# Mutating a nanobody against a rhodanese domain protein

The starting design was a 126-residue nanobody, set against a rhodanese domain-containing protein from a viral metagenome.

Target sequence: MPSPISPQTPLSPETLRDYLRSTKDDWNYITPIDFYNKYYLKRNNVRNAYYLIDLRSNAEYKKGHVKGSKNIYWLHILDEENLKKLPKNKTIFLICYVGHTSSQVLTLLKLLGYNVISIKYGYGLSPVKHVPVAGWLDYGLPLVASSSSK

Starting nanobody: QVQLVESGGGLVQAGGSLRLSCAASGNFDEFDVIGWYRQTPGSQRELVATIKVEYLDSAGNTNYVDSVKGRFTISGDNAKNTVYLQMSSLKPEDTAVYYCNLAKVDYEVISQEHYWGQGTQVTVSS

The two are predicted to dock like this:
Amino acid sequence: MPSPISPQTPLSPETLRDYLRSTKDDWNYITPIDFYNKYYLKRNNVRNAYYLIDLRSNAEYKKGHVKGSKNIYWLHILDEENLKKLPKNKTIFLICYVGHTSSQVLTLLKLLGYNVISIKYGYGLSPVKHVPVAGWLDYGLPLVASSSSK
Amino acid sequence: QVQLVESGGGLVQAGGSLRLSCAASGNFDEFDVIGWYRQTPGSQRELVATIKVEYLDSAGNTNYVDSVKGRFTISGDNAKNTVYLQMSSLKPEDTAVYYCNLAKVDYEVISQEHYWGQGTQVTVSS
Repeated sequence: MPSPISPQTPLSPETLRDYLRSTKDDWNYITPIDFYNKYYLKRNNVRNAYYLIDLRSNAEYKKGHVKGSKNIYWLHILDEENLKKLPKNKTIFLICYVGHTSSQVLTLLKLLGYNVISIKYGYGLSPVKHVPVAGWLDYGLPLVASSSSK
Repeated sequence: QVQLVESGGGLVQAGGSLRLSCAASGNFDEFDVIGWYRQTPGSQRELVATIKVEYLDSAGNTNYVDSVKGRFTISGDNAKNTVYLQMSSLKPEDTAVYYCNLAKVDYEVISQEHYWGQGTQVTVSS
């Protein structure tokens, strides 16, 4: 694990430089295919326990999401009520639209000492056609929908 | 409704090669993703390789599970409505039924339709 910055350390370029350099060999990303095969297919095995956060809006989450994911809108990830849900002893995977929001949250949570990995390109929901993204949907990986029947 | 027929499976010794083919009953233009999956008894289908239809002619933007990178190549021929999986340096752990998959992906409502072949057996002996 890269060394997290202590909460007692002031945020300065020097302290953040050490964090940045600690990530040179581990960018904290995983492709959708690797997550699917290595973690998702094995999600019912307690030895492979993980916590998957879908950072999209609740409306998008309800339309379709990765089975077993929990919805926490990215702007609220650091609210006290949400932080207390985040495990320190499990790998946290992040998924969002195309990886932009999850990359921002990844950095924040790593600095706070969490073991966090972002799913590369998220769902693949790029608004620009022909952008070469390979997200969850671009691999044809499965989704479930939330029932709204109360 | 599109139908998919896989072929090219069989028995091969470790270190050998096979080329799997998946023939579709129609063109790929209405689909978004082509994939090869494999399954052993008692396990779920594992994704092996994918290619997006829009990159099929350029052979670009392919994705592979780590265990087959450098050994397997997904490709296609739009004119023949056919996708291939070239497998080389085969190992006993590659033994499985291999399935071709076509997916339509609706990015607006985040939904999918999947179409599967019946599979072709690959057996790699040591």

Residues are numbered sequentially along each chain, not by an antibody scheme. All structures and binding outcomes here were computed, and none was measured.

The nanobody sat on the target using its framework as well as its loops. Framework L47 lay against the target's I33, Y36, Y139 and L141, while framework Q44 and N63 hydrogen-bonded to the target's L41 backbone and Y139, respectively. From CDR2, T50 leaned on the target's Y139 and K52 formed a salt bridge with its D138.

CDR3 covered a largely nonpolar patch alongside. Its V105, Y107 and I110 shared the target's L125, L137 and L143, and Y107 also hydrogen-bonded to D138. Further along the loop, Q112 and H114 bonded to the backbone of the target's L141 and G140.

Each mutant was built on the best design so far, the incumbent, and compared with it.

## 1. V109E

The predicted effect of V109E on binding was an improvement. This CDR3 position only grazed the target's K63, as either valine or glutamate. Next door, however, the nanobody's E108 gained a backbone hydrogen bond to K63, and its Q112 met the target's P142, while framework E46 left the target's N37. A long acidic side chain may have helped the loop settle near the lysine, though no salt bridge appeared. This mutant became the incumbent.

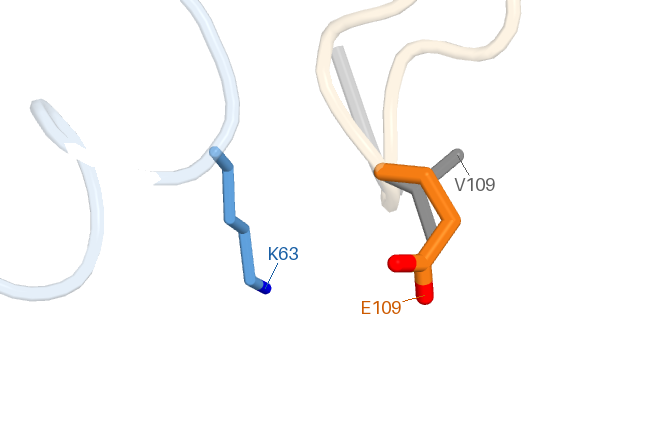
V109E near the target's K63, with the old side chain in gray, the new one in orange and target residues in blue. Here and below, any dashes link polar atoms that lie close in one sampled model; the text counts only contacts that most of the models share.

## 2. Y107S

For Y107S, the model expected binding to fall sharply. The CDR3 tyrosine had rested against the target's L125, L137 and D138 and hydrogen-bonded to the aspartate. With serine, the nanobody could not be placed reliably at all. Serine keeps a hydroxyl, but it was probably too short to cover the leucines or reach D138. Y107 stayed.

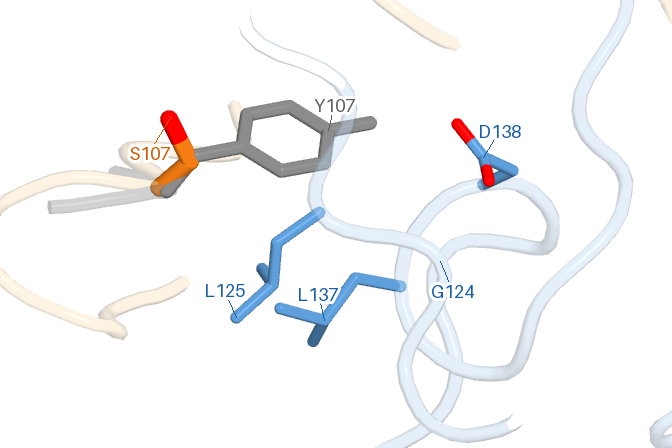
Y107S with the target's G124, L125, L137 and D138.

## 3. S111T

S111T drew a computed call of little difference. Serine and threonine both just brushed the target's L143, so the extra methyl group in CDR3 apparently had little to press against. The mutation was not kept.

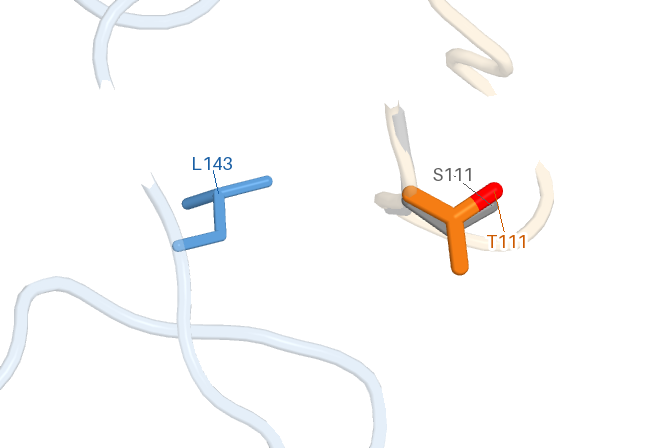
S111T beside the target's L143.

## 4. E54V

The model's guess was that E54V left binding about unchanged. Neither side chain at this CDR2 position kept a consistent hold on the target, which may be why removing the charge mattered so little. Elsewhere, the nanobody's V33 picked up the target's G140, and Y107 lay less closely against D138. The incumbent stood.

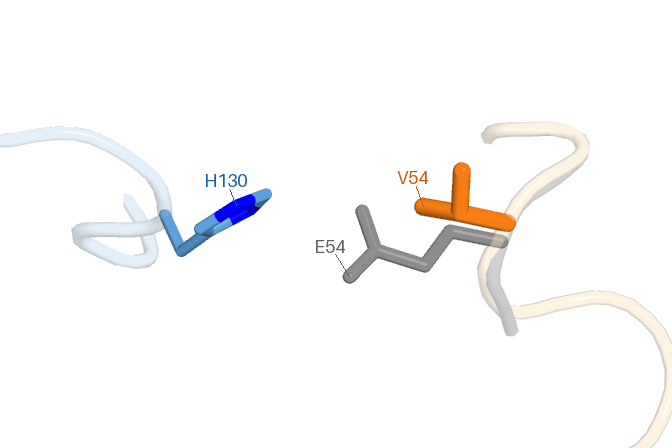
E54V with the target's H130.

## 5. Y107W

The predicted outcome of Y107W for engagement of the target was a loss. Tryptophan still covered the target's L125 and L137, but it lost contact with D138, including the hydrogen bond. Framework E46 regained the target's N37. A large aromatic ring was evidently not enough, and the likely missing piece was a hydrogen-bond donor positioned to meet the aspartate. The tyrosine was retained.

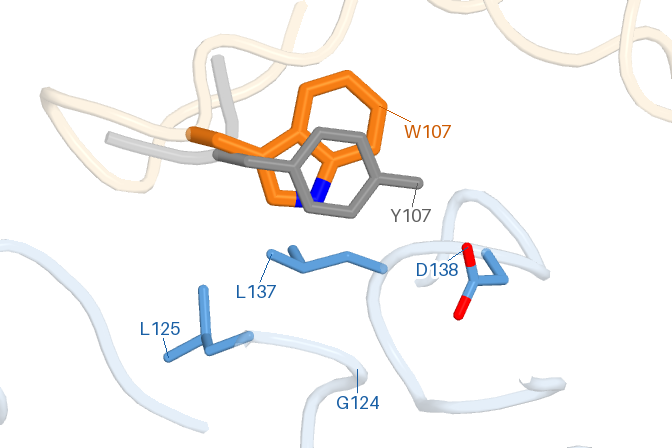
Y107W with the target's G124, L125, L137 and D138.

## 6. Y107K and E108K

Following Y107K and E108K, the modelled complex was about equally stable. K107 lay along the target's L125 and L137, formed a salt bridge with D138 and hydrogen-bonded to the backbone of G124. Its neighbour K108 lost the backbone bond to the target's K63 and only skimmed that residue.

Lysine, a hydrocarbon stalk with a charged tip, plausibly did both of tyrosine's jobs. Because the mutations came together, a gain from one could have hidden a loss from the other. Neither was kept.

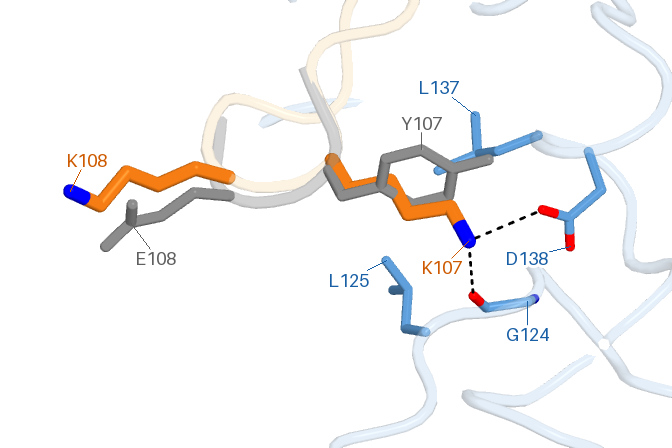
Y107K and E108K, shown with the target's G124, L125, L137 and D138.

## 7. E109D

Judged against the incumbent, the predicted effect of E109D was a reduction in binding. Aspartate, like glutamate, made only glancing contact with the target's K63. Further along CDR3, I110 traded the target's E60 for L137, and Q112 traded P142 for G140. Negative charge alone therefore did not seem to explain glutamate's advantage, and the shorter side chain may have seated the loop differently. E109 stayed.

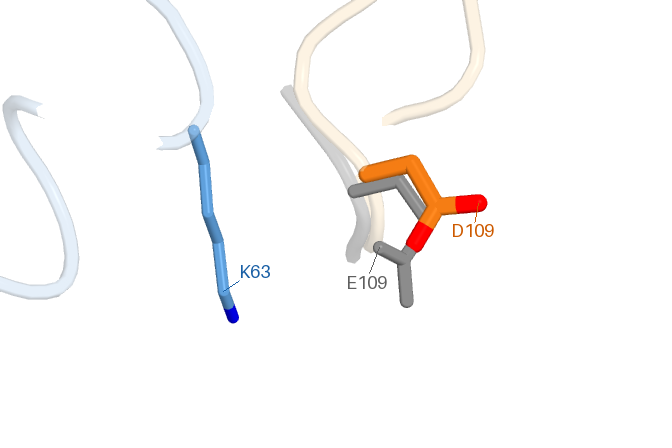
E109D near the target's K63.

## 8. I110Y

For I110Y, the model expected binding to hold roughly steady. In the incumbent, this CDR3 isoleucine sat against the target's E60, K63 and G64. Tyrosine kept those contacts, reached L125 and L143, and hydrogen-bonded to E60. Framework D66 also gained a backbone bond to the target's D34.

Meanwhile, Q112 came away from the target's P142 and L143, and Y107 fitted less snugly against D138. The bigger ring may have gained its contacts at its neighbours' expense. It was not adopted.

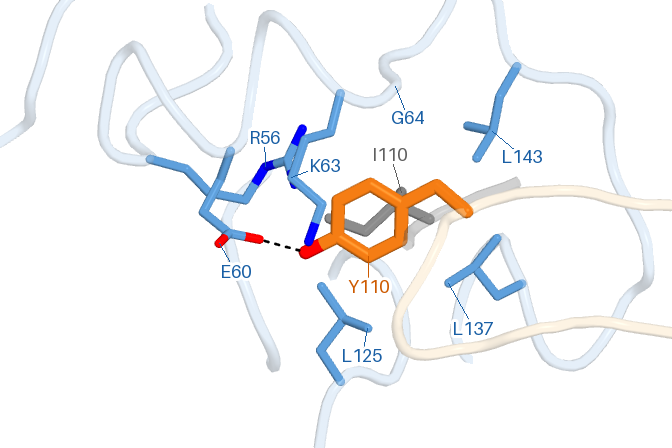
I110Y among the target's R56, E60, K63, G64, L125, L137 and L143.

## 9. E54I and S111D

For E54I with S111D, the computed call was weaker binding. Position 54 still had no lasting contact, and D111 merely brushed the target's L143, as serine had. The nanobody's V33 and E46 gained contacts with the target's G140 and N37, while Y107 and Q112 loosened against D138 and P142.

A charge beside a leucine could be unfavorable, and valine at 54 had been tolerated, which casts some suspicion on S111D. Neither mutation was tested alone, however, and both were dropped.

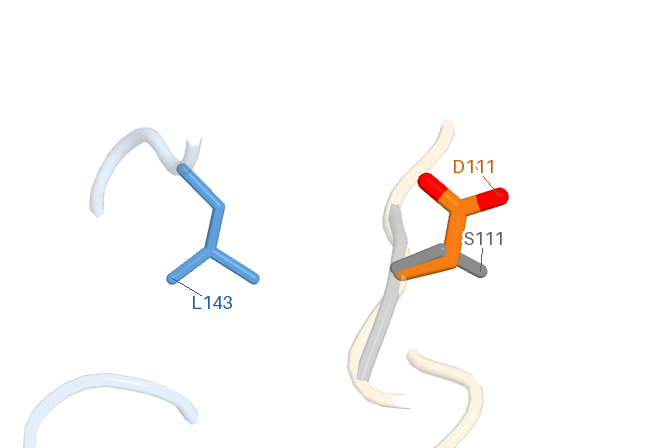
S111D beside the target's L143.

## 10. V105I and Q112T

The model's guess was that V105I and Q112T together strengthened binding. Both lay in CDR3. I105 rested on the target's L137, as valine had. T112 gave up glutamine's hydrogen bond to the L141 backbone and its close fit against P142 and L143, keeping only light contact with that region. Y107 also eased away from the target's L125 and D138, though its hydrogen bond survived.

These contacts did not explain the gain, and neither mutation could be credited separately. Both went into the new incumbent.

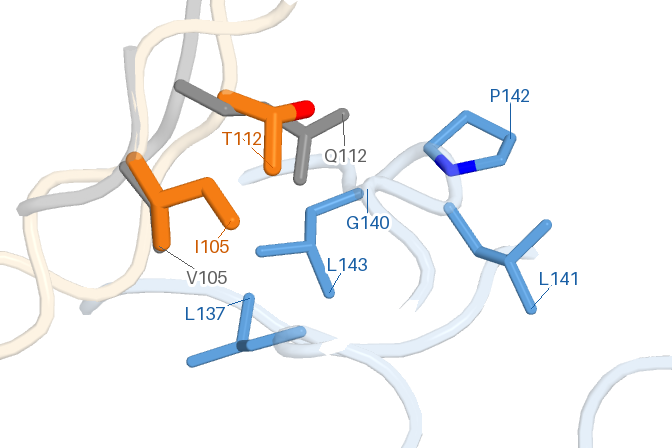
Q112T and V105I with the target's L137, G140, L141, P142 and L143.

## 11. Y107L and S111V

The predicted outcome of Y107L with S111V was a large loss of engagement. Tyrosine had touched the target's L137 and bonded to D138, and serine had grazed L143, but neither replacement held any persistent contact. The nanobody's E108 lost its bond to the target's K63, and I110 slid from E60 and L125 toward A145. Framework L47 gained the target's L141.

Leucine cannot hydrogen-bond through its side chain, so Y107L was the likelier cause, although S111V may have contributed. The incumbent stood.

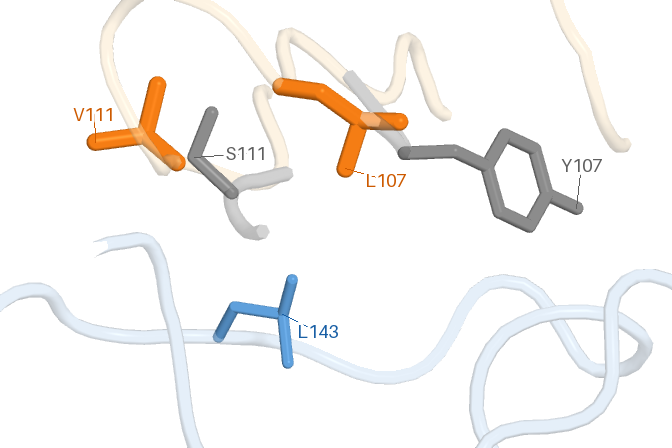
Y107L and S111V with the target's L143, the old binder laid onto the new pose.

## 12. I105P and Y107W

Following I105P and Y107W, the complex was predicted to be much less stable. No dependable binding arrangement emerged for this mutant, which replaced two residues that had rested on the target's L137. Tryptophan alone had cost the D138 hydrogen bond in an earlier incumbent, and proline's rigid backbone may have added to the damage by distorting CDR3. Both were discarded.

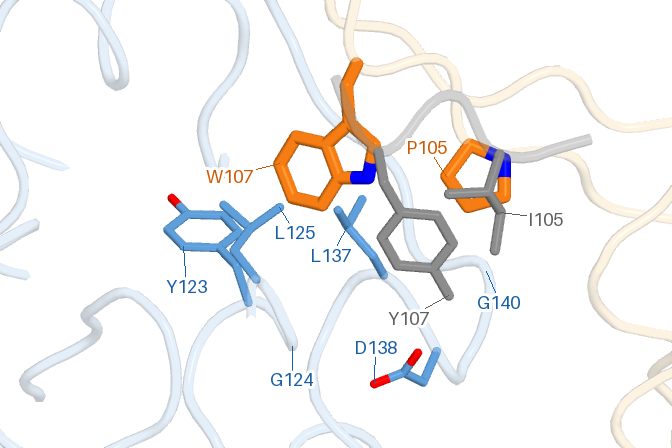
Y107W and I105P with the target's Y123, G124, L125, L137, D138 and G140, the mutant laid onto the earlier design's pose.

## 13. S111T

The predicted effect of S111T, this time on the newer incumbent, was neutral. Threonine skimmed the target's K63 as well as L143, but neither contact was substantial. The position again seemed too peripheral for an added methyl to matter, and serine stayed.

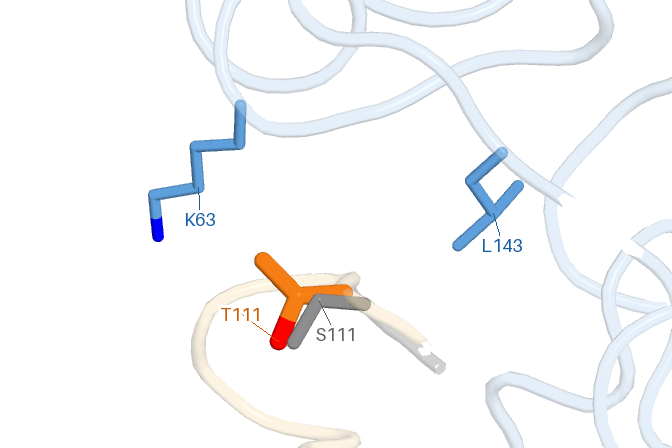
S111T with the target's K63 and L143.

## 14. I110V and T112N

For I110V with T112N, the model expected binding to stay about level. The smaller V110 kept the target's G64 and L125 but exchanged E60 and K63 for L137 and L143. N112 made a hydrogen bond to the target's L141 backbone, which threonine had only touched lightly. The nanobody's V65 and Y107 also met the target's I33 and L125, respectively. Gains and losses may have cancelled, and neither mutation was carried forward.

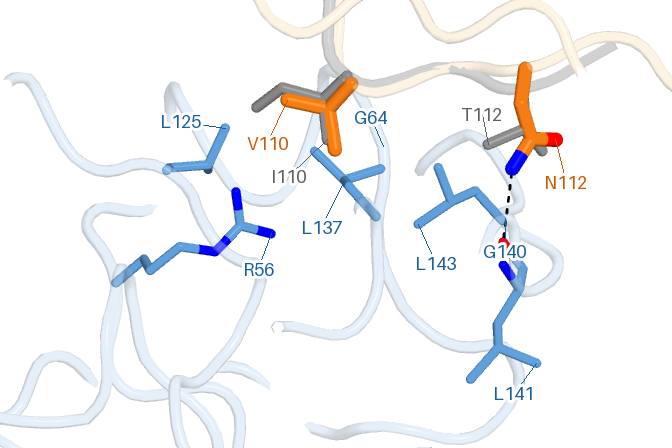
I110V and T112N with the target's R56, G64, L125, L137, G140, L141 and L143.

## 15. H114V

H114V drew a computed call of stronger binding. Histidine, near the end of CDR3, had leaned on the target's G140 and hydrogen-bonded to its backbone, whereas valine scarcely reached it. In exchange, the nanobody's T112 gained a hydrogen bond to the L141 backbone. The smaller, branched side chain may have let the loop sit better against that stretch of the target. The mutation was kept.

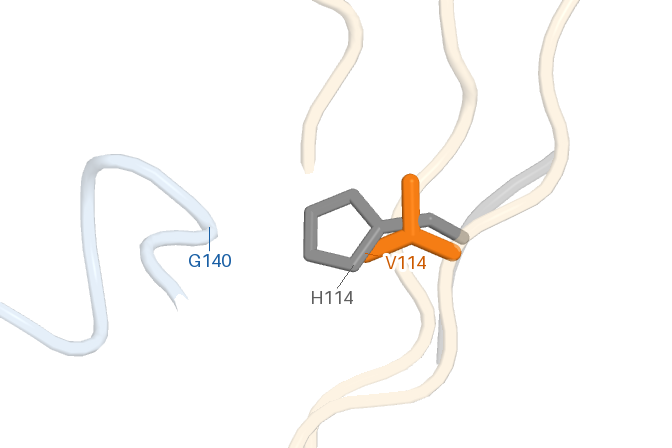
H114V beside the target's G140.

## What the target wants

The best design overall carried V105I, V109E, Q112T and H114V, all in CDR3. It was predicted to bind far better than the starting nanobody, with a confidently modelled interface.

Final nanobody: QVQLVESGGGLVQAGGSLRLSCAASGNFDEFDVIGWYRQTPGSQRELVATIKVEYLDSAGNTNYVDSVKGRFTISGDNAKNTVYLQMSSLKPEDTAVYYCNLAKIDYEEISTEVYWGQGTQVTVSS

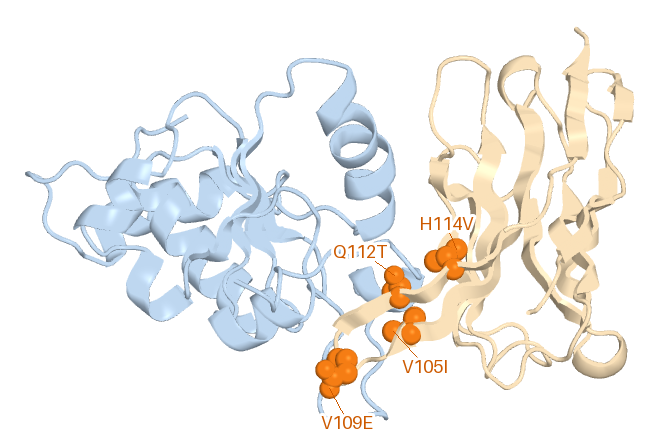
The whole final complex, with the target in pale blue, the nanobody in pale orange and side chains that differ from the start as orange spheres.

The predictions favored a binder that gripped the target's helical L137, D138 and Y139. Nanobody position 107 appeared to need both a nonpolar body for L137 and a polar tip for D138. Tyrosine supplied these, and lysine was tolerated alongside E108K. Serine and tryptophan were disfavored, as was leucine in the one pairing tried.

The nanobody's K52 provided a salt bridge to D138, T50 and N63 met Y139, L47 covered I33, Y36 and Y139, and Q44 held L41. These positions were never mutated, so their importance rests on modelled contacts alone.

Elsewhere in CDR3, the predictions favored glutamate over valine or aspartate at 109, valine over histidine at 114, and I105 paired with T112, whose bond to the target's L141 backbone appeared in the final design. Position 110 accepted hydrophobic or aromatic side chains near the target's G64 and L125, while 54 and 111 offered no gains. Proline at 105 and aspartate or valine at 111 appeared only in double mutants predicted to bind worse, so they warrant caution. Above all, the predictions argued against giving up position 107's polar link to D138.